# Editing a nanobody against a Hyphomonas BON domain-containing protein

Target, a BON domain-containing protein from Hyphomonas: MSVWFPFGFEQSRAAHDAAKRLRQAFPSLKIDLHDGRIEISGIAPEEEAAILREAADTMIACRKGLAEAA

Starting nanobody: EVQLVESGGGLVQPGGSLRLSCAASRFTLSNYYSYWVRQAPGKGLEWVSEIDAKGGNTKYPDSVKGRFTISRDNAKNTLYLQMNSLRPEDTAVYYCAARKRYYSSSGGVYLYYRGQGTLVTVSS

A model of the two together, with the target as the first chain:
């Protein structure tokens, strides 16, 4: 199963930071950065809720400059 | 596990038509905005249609408007894309996608589930 989060040009640093944090939290995931989106593959059903929560929190925090609080 | 499975791609001559299907499992498509997006060789992702959760509103970019029609069969939990008057520049992998709102403690975000894609080749 693959999911993706869109991001704007001004959010490119935030998207890279989010991908790095997600790779650290979930080392078995495949995380790809494409133009305008971050794509996450390899999500196991039992991990879906945790991965989506972490990804959503990370994108919001990085957009607002709260990334250091994680 | 949420799954979206596209089908109906293939080789077609310019001016021809194809109908793509996207079968959804483990969620009800009529509760979500649904999309067809495509990626041509060497290019970025392009949205080519949108249908709202209630099914009353559809949107298309100028590049496909009047030629492509998105629809949904709620009984079959299946999304469709009717493609008419196909051109070589419509050659791409076509994906269906469903938008989900996710709420976290800091706010909400949208995320998109997508399928594996189906290849459409428009060539003489």
């Amino acid at each position: 199963m693959s999911v993706w989060f869109p991001f704007g040009f001004e959010q490119s640093r935030a998207a890279h930071d989010a991908a790095k944090r997600l790779r650290q939290a979930f080392p078995s995931l495949k995380i790809d950065l494409h133009d305008g989106r971050i794509e996450i593959s390899g999500i196991a059903p039992e991990e879906e809720a945790a991965i989506l929560r972490e990804a959503a929190d990370t994108m919001i925090a990085c957009r607002k400059g709260l990334a250091e609080a994680a | 596990e949420v799954q979206l499975v596209e089908s109906g791609g293939g080789l077609v001559q310019p001016g021809g038509s194809l109908r793509l299907s996207c079968a959804a499992s483990r969620f009800t498509l009529s509760n979500y905005y649904s999309y067809w997006v495509r990626q041509a060789p060497g290019k970025g992702l392009e949205w080519v249609s949108e249908i709202d959760a209630k099914g009353g509103n559809t949107k298309y970019p100028d590049s496909v408007k009047g030629r492509f029609t998105i629809s949904r069969d709620n009984a079959k939990n299946t999304l469709y894309l009717q493609m008419n008057s196909l051109r070589p520049e419509d050659t791409a992998v076509y994906y269906c996608a469903a938008r989900k709102r996710y709420y976290s403690s800091s706010g909400g975000v949208y995320l998109y589930y997508r399928g594996q894609g189906t290849l459409v080749t428009v060539s003489s």

The site combines the target's N-terminal strand (M1 to P6), nearby strand residues R37 and E39, and a helical face that includes L52, A56 and I60. The nanobody's CDR3 loop spans strand and helix, with binder Y112 forming a backbone hydrogen bond to target W4. Framework residues L45, W47 and R114 also lie against W4.

Numbering is sequential along each chain and follows no antibody scheme. All structures and binding changes here are computational predictions, not experimental observations. Each step edits the best design so far, called the current lead, and is compared with it.

## Step 1: Y110N, L111I and Y112D

The Y110N, L111I and Y112D variant is predicted to bind more strongly than the starting design. In CDR3, N110 rests against target P6, which the tyrosine only grazed. Binder I111 keeps target V3 and F5 but loses L52, while D112 preserves the backbone bond to target W4. The gain cannot be assigned to any one edit, and all three are carried forward.

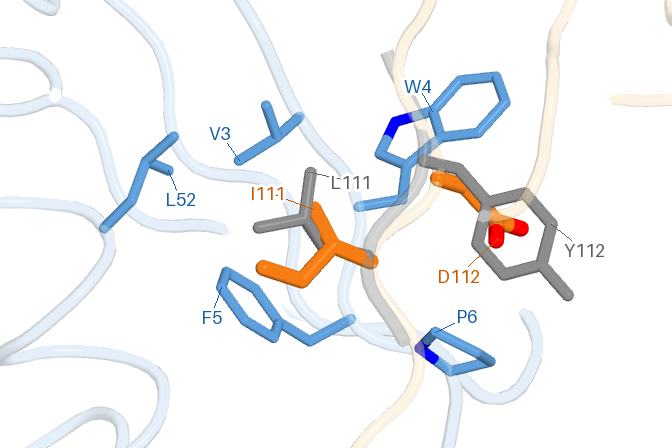
Y112D and L111I, with old side chains in gray, new ones in orange, and target V3, W4, F5, P6 and L52 in blue. Throughout, dashed lines are the polar contacts of just the one model drawn; a bond that most other predictions lack is treated as absent in the text.

## Step 2: R99L and G108D

Taken together, R99L and G108D appear to strongly disfavor predicted binding. In the current lead these CDR3 positions make only marginal contact, R99 with target P6 and G108 with target I60 and R63. The variant cannot be placed reliably on the target, so contacts offer no explanation. Both edits are dropped.

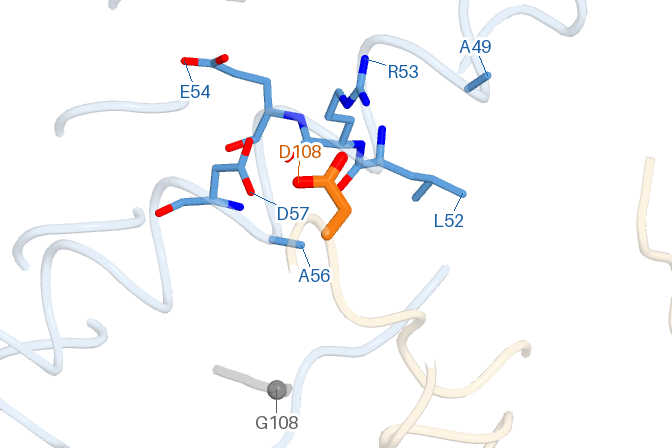
G108D, with the variant laid onto the earlier design's pose and target residues including L52, R53, E54 and D57 shown.

## Step 3: G108Y

G108Y is predicted to be favorable for binding. Where glycine only brushed target I60 and R63, Y108 hydrogen bonds to R63 through its backbone. Tyrosine is less flexible than glycine and may steady the loop against the helix. In the framework, Y95 gains contact with target W4 and R114 loses its packing against target S2. The edit is kept.

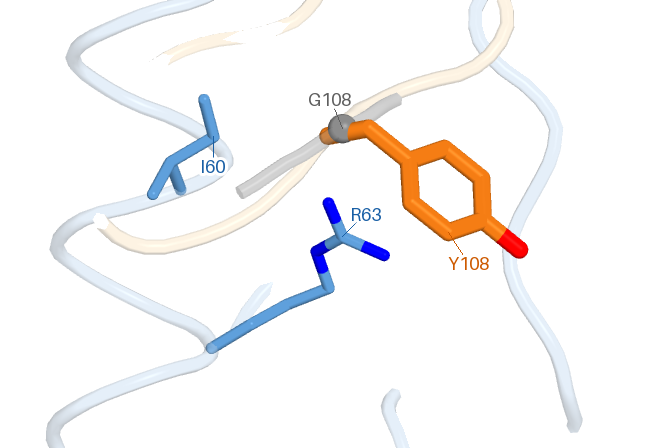
G108Y with target I60 and R63.

## Step 4: Y35Q

Y35Q pushes predicted binding sharply downward. In the current lead, Y35 of CDR1 hydrogen bonds to target R37. Glutamine can also form hydrogen bonds but may lack the reach and rigid bulk needed here, although the variant yields no dependable complex to check this against. Y35 stays.

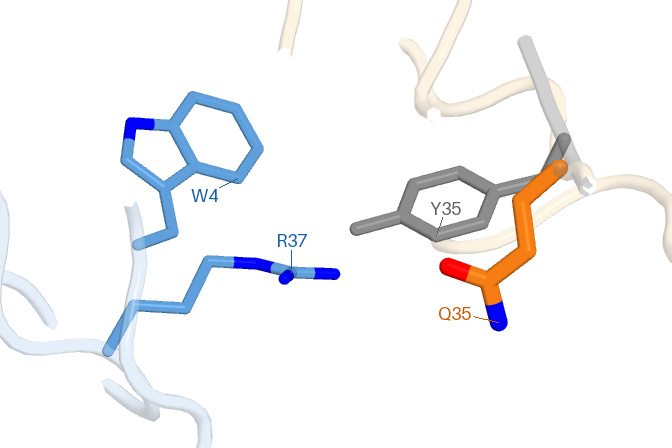
Y35Q with target W4 and R37.

## Step 5: N110Y and D112F

Under N110Y and D112F, modelled binding is worse. Binder D112 forms a salt bridge with target R37 in the current lead. Phenylalanine retains the contacts with target W4 and P6 but cannot pair with that charge, and binder Y110 meets P6 more loosely than asparagine does. Either loss could contribute, and neither edit is kept.

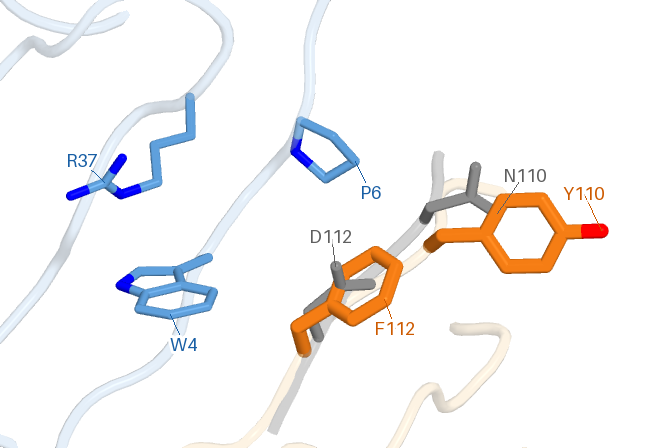
D112F and N110Y with target W4, P6 and R37.

## Step 6: G107F and D112M

The G107F and D112M variant is expected to bind far less strongly than the current lead. In CDR3, F107 gains packing against target I60 and K64, but M112 gives up the salt bridge to target R37. Framework L45 and Y95 also lose contact with target D35 and W4, respectively. The added helix contact apparently cannot offset these losses, and both edits are discarded.

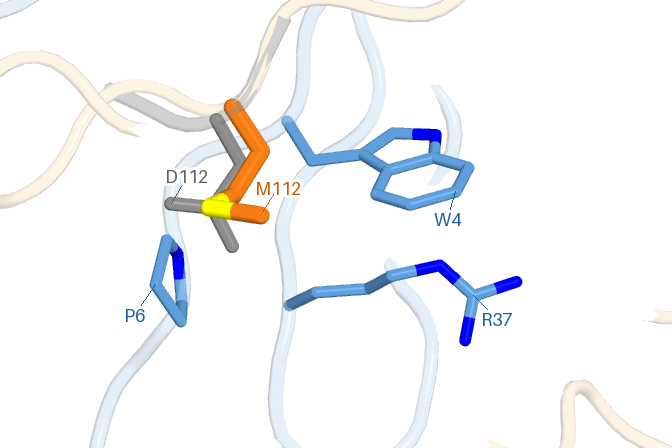
D112M with target W4, P6 and R37.

## Step 7: Y113V

Taken on its own, Y113V appears to greatly weaken computed binding. The CDR3 tyrosine lies against target M1, V3 and L52, linking strand and helix, whereas valine only skims target S2. The bond from binder Y108 to target R63 also disappears. Valine is probably too short to cover this hydrophobic patch, and Y113 is retained.

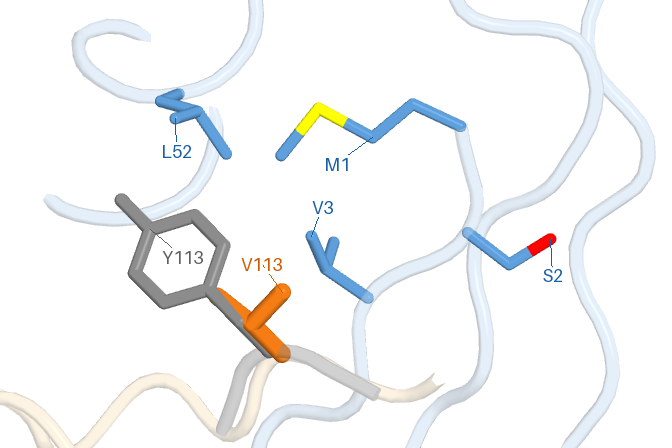
Y113V with target M1, S2, V3 and L52.

## Step 8: R99Q

R99Q is predicted to be highly unfavorable for binding. Binder R99 sits near target R37, so removing its positive charge might be expected to relieve repulsion. Glutamine, however, makes only glancing contact with target P6, and binder Y108 loses its bond to target R63. The contacts do not readily explain so large a drop. The edit is dropped.

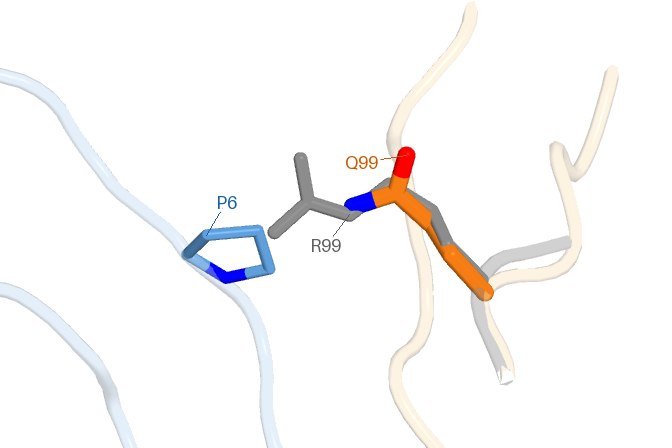
R99Q with target P6.

## Step 9: A97D

A97D drives modelled binding steeply downward. At the base of CDR3, alanine lightly touches target W4, while aspartate approaches target R37 without forming a salt bridge. Framework V37 and L45 both lose their packing against W4, suggesting that a larger, charged residue disturbs the tryptophan's nonpolar surroundings. A97 stays.

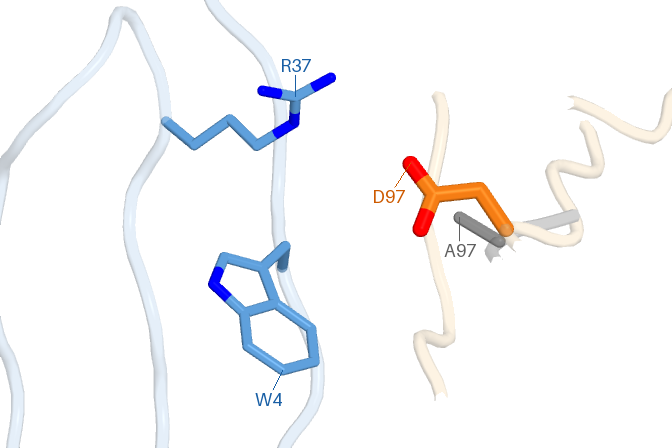
A97D with target W4 and R37.

## Step 10: Y102R and G107R

Under Y102R and G107R, predicted binding is far worse. Both CDR3 positions face the target helix in the current lead, Y102 against A56 and G107 near I60. That helix already carries R53, R63 and K64, so charge repulsion is plausible, but the variant's placement is too uncertain to confirm it. Neither edit is kept.

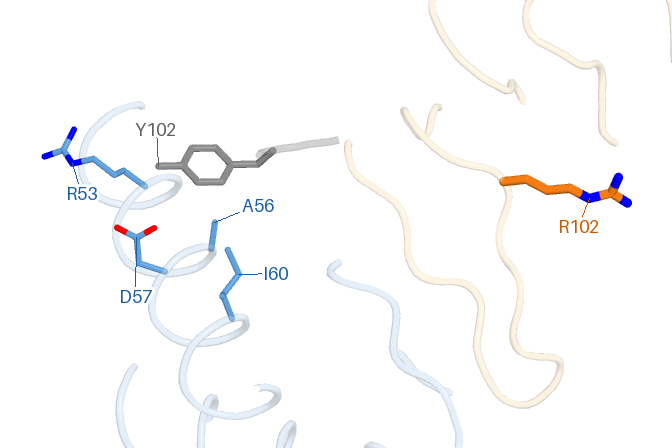
Y102R, with the variant laid onto the earlier design's pose, beside target R53, A56, D57 and I60.

## Step 11: N110Y, I111K and D112Y

The N110Y, I111K and D112Y variant is predicted to bind far more weakly than the current lead. It restores two starting tyrosines, removes the acid that pairs with target R37, and puts a charge where isoleucine meets target V3 and F5. Lysine probably suits that hydrophobic surface poorly, but its effect is not isolated and no reliable complex emerges. The current lead stands.

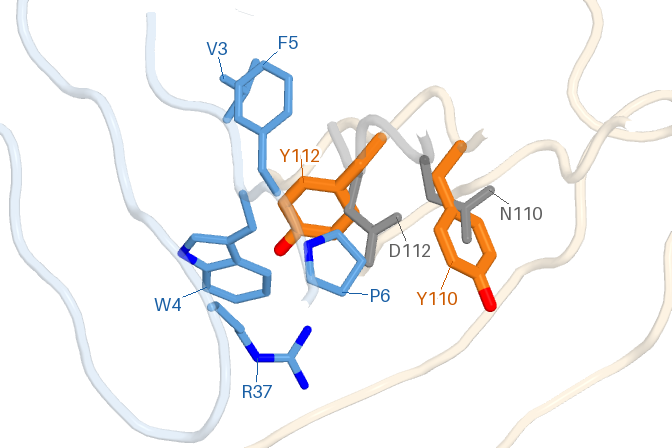
D112Y and N110Y, with the variant laid onto the earlier design's pose, beside target V3, W4, F5, P6 and R37.

## Step 12: D112G

By itself, D112G appears to strongly disfavor computed binding. It removes a side chain that contacts target W4, P6 and R37, and the variant has no well-defined position on the target. Glycine could in principle keep the backbone bond to W4, but its flexibility may loosen the strand pairing. D112 is retained.

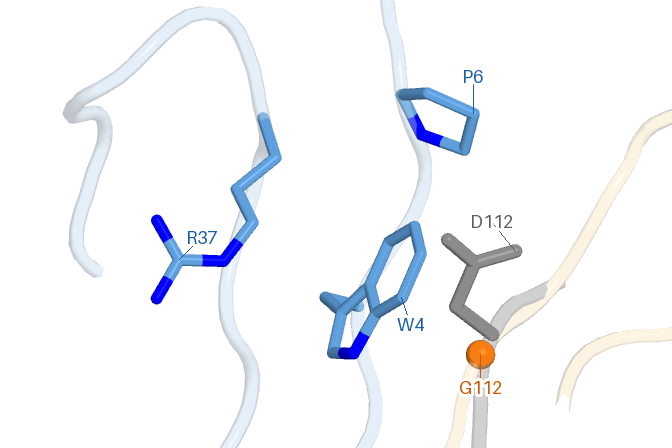
D112G with target W4, P6 and R37.

## Step 13: Y35L, Y102H and Y113V

The combination of Y35L, Y102H and Y113V is highly unfavorable for predicted binding. It replaces the tyrosines that meet target R37, A56 and the patch around V3, respectively, and the new contacts cannot be established. Y113V alone causes a large predicted loss in step 7 and could suffice here. All three edits are dropped.

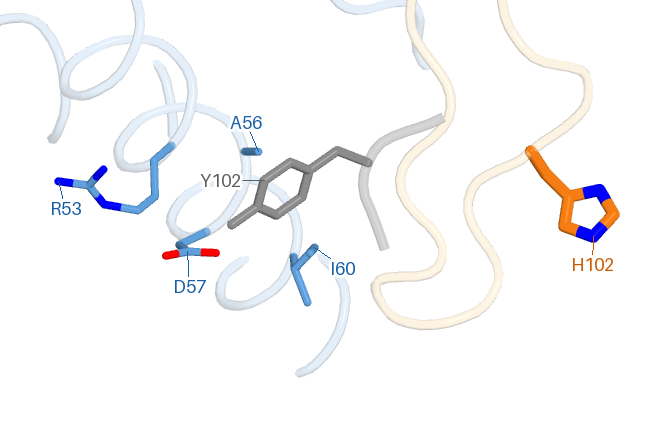
Y102H, with the variant laid onto the earlier design's pose, beside target R53, A56, D57 and I60.

## Step 14: S106D

S106D pushes predicted binding upward. Serine and aspartate alike only graze target I60 and K64 from this CDR3 position, while framework R114 regains its packing against target S2. No salt bridge forms at D106, but longer-range attraction to the basic end of the helix may help. The edit joins the current lead.

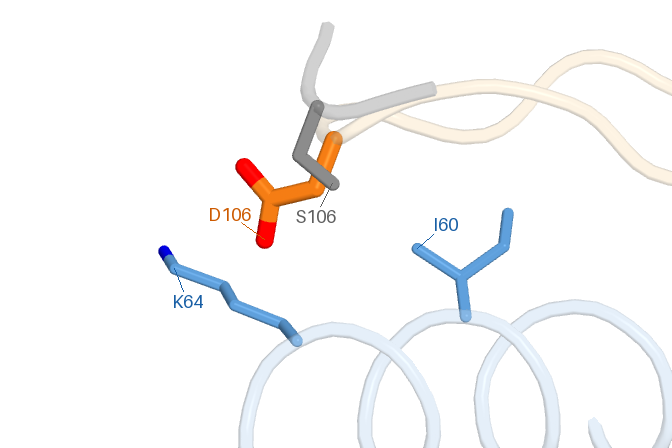
S106D with target I60 and K64.

## Step 15: Y32R and N110Y

Under Y32R and N110Y, modelled binding is essentially unaffected. Position 32 in CDR1 makes no persistent target contact with either side chain, and binder Y110 rests on target P6 as asparagine does. Both positions seem tolerant in this setting, but the edits are not carried forward.

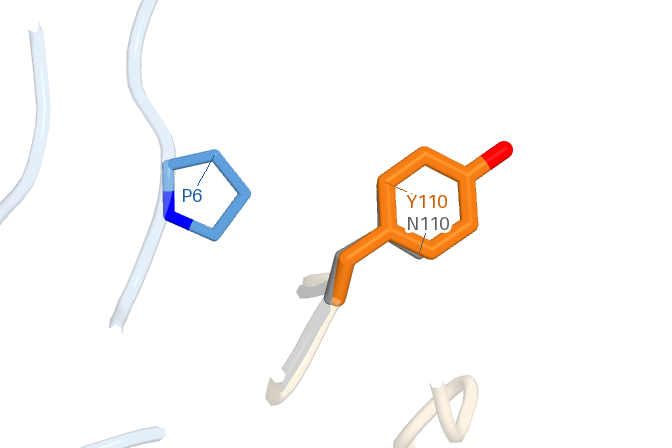
N110Y with target P6.

## Step 16: D112N

The D112N variant is expected to bind far less strongly than the current lead. Asparagine keeps the backbone bond to target W4 and adds a side-chain hydrogen bond to that residue's backbone, but loses target P6. Framework V37 and L45 lose contact with W4, and L45 also with target R37.

Since the two side chains are similar in size, the negative charge probably matters. The current lead no longer shows the salt bridge from D112 to R37, however, so that pairing alone cannot explain the result. D112 stays.

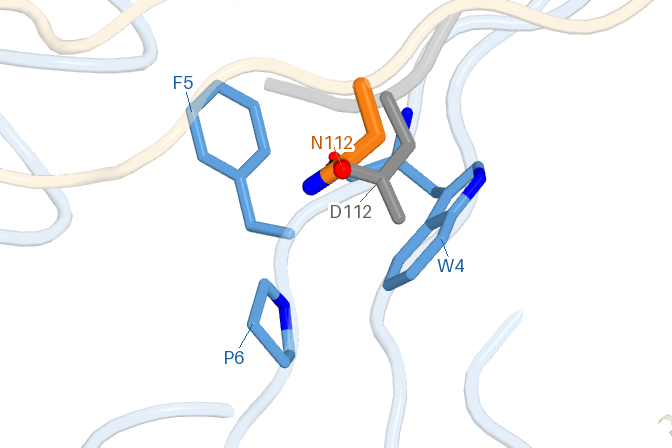
D112N with target W4, F5 and P6.

## Step 17: K100D and Y102I

Taken together, K100D and Y102I appear to favor predicted binding. Binder I102 trades tyrosine's hydrogen bond and packing with target R53 for nonpolar contact with L52, while keeping A56. The backbone of binder Y103 now bonds to R53, binder I111 takes over L52 from Y113, and binder R99 settles against target P6.

Position 100 in CDR3 has no stable target contact before or after, though its charge reversal could act indirectly. Both edits are kept, with their separate contributions unresolved.

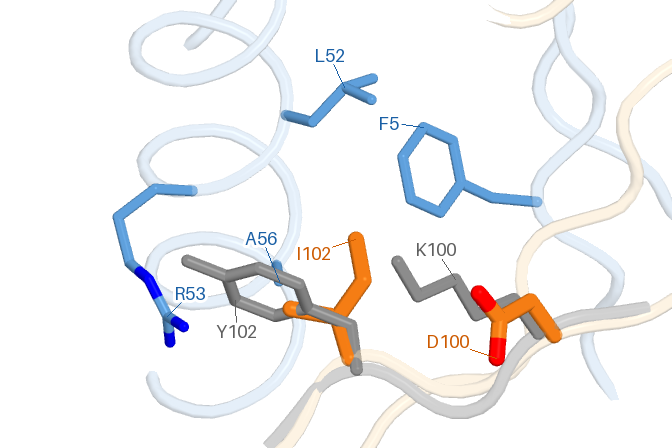
Y102I and K100D with target F5, L52, R53 and A56.

## Step 18: Y35L

Y35L is predicted to be unfavorable for binding. In the current lead, binder Y35 only brushes target W4 and R37, and leucine loses even that contact. Binder R99 leaves target P6 and lies near the like charge of R37, which may outweigh a regained bond from binder Y108 to target R63. The edit is discarded.

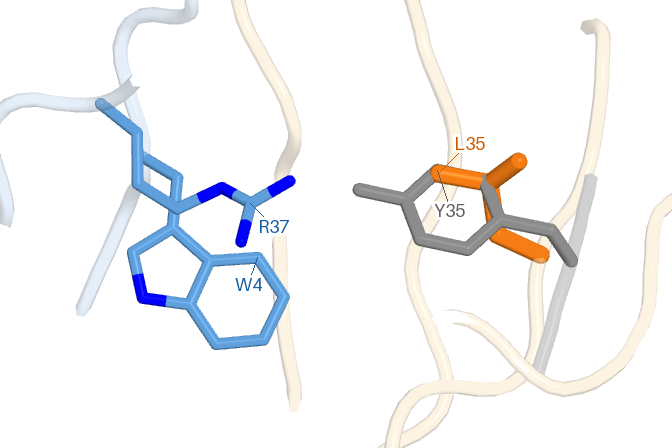
Y35L with target W4 and R37.

## The final design and what the target favors

The best design is the lead from step 17. It carries K100D, Y102I, S106D, G108Y, Y110N, L111I and Y112D, all in CDR3. Its modelled interface is confident, and it is predicted to bind far more strongly than the starting design.

Final nanobody: EVQLVESGGGLVQPGGSLRLSCAASRFTLSNYYSYWVRQAPGKGLEWVSEIDAKGGNTKYPDSVKGRFTISRDNAKNTLYLQMNSLRPEDTAVYYCAARDRIYSSDGYVNIDYRGQGTLVTVSS

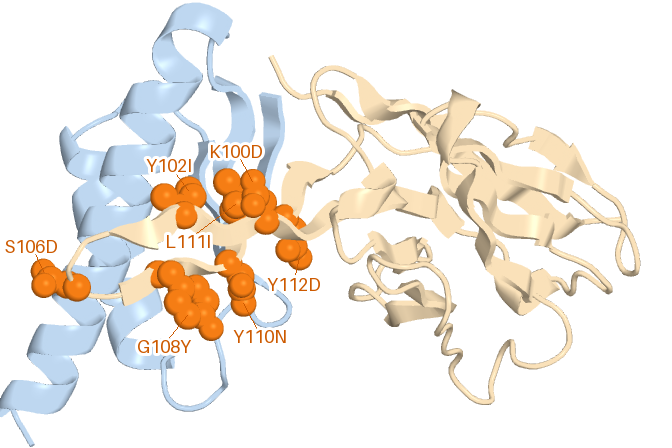
The final complex, with the target in pale blue, the binder in pale orange and side chains that differ from the start as orange spheres.

The predictions favor a binder that pairs with the target's N-terminal strand and surrounds W4 with framework V37, L45, Y95 and R114, the last also forming a salt bridge to target E39. Binder position 112 supplies the backbone pairing and does best as aspartate. On either side, hydrophobic I111 covers target V3, F5 and L52, and a large aromatic residue at 113 covers target M1 and V3.

Along the target helix, the favored design presents nonpolar I102 and V109, tyrosine in place of glycine at 108, and an acid at 106 near target K64. Binder positions 32 and 110 appear more permissive.

The predictions argue against neutralizing binder D112 or shortening Y113, and against the replacements tried at Y35, A97 and R99, even though those residues make modest contact. Positive charges at 102, 107 and 111 also appear best avoided, although that evidence comes only from combined edits.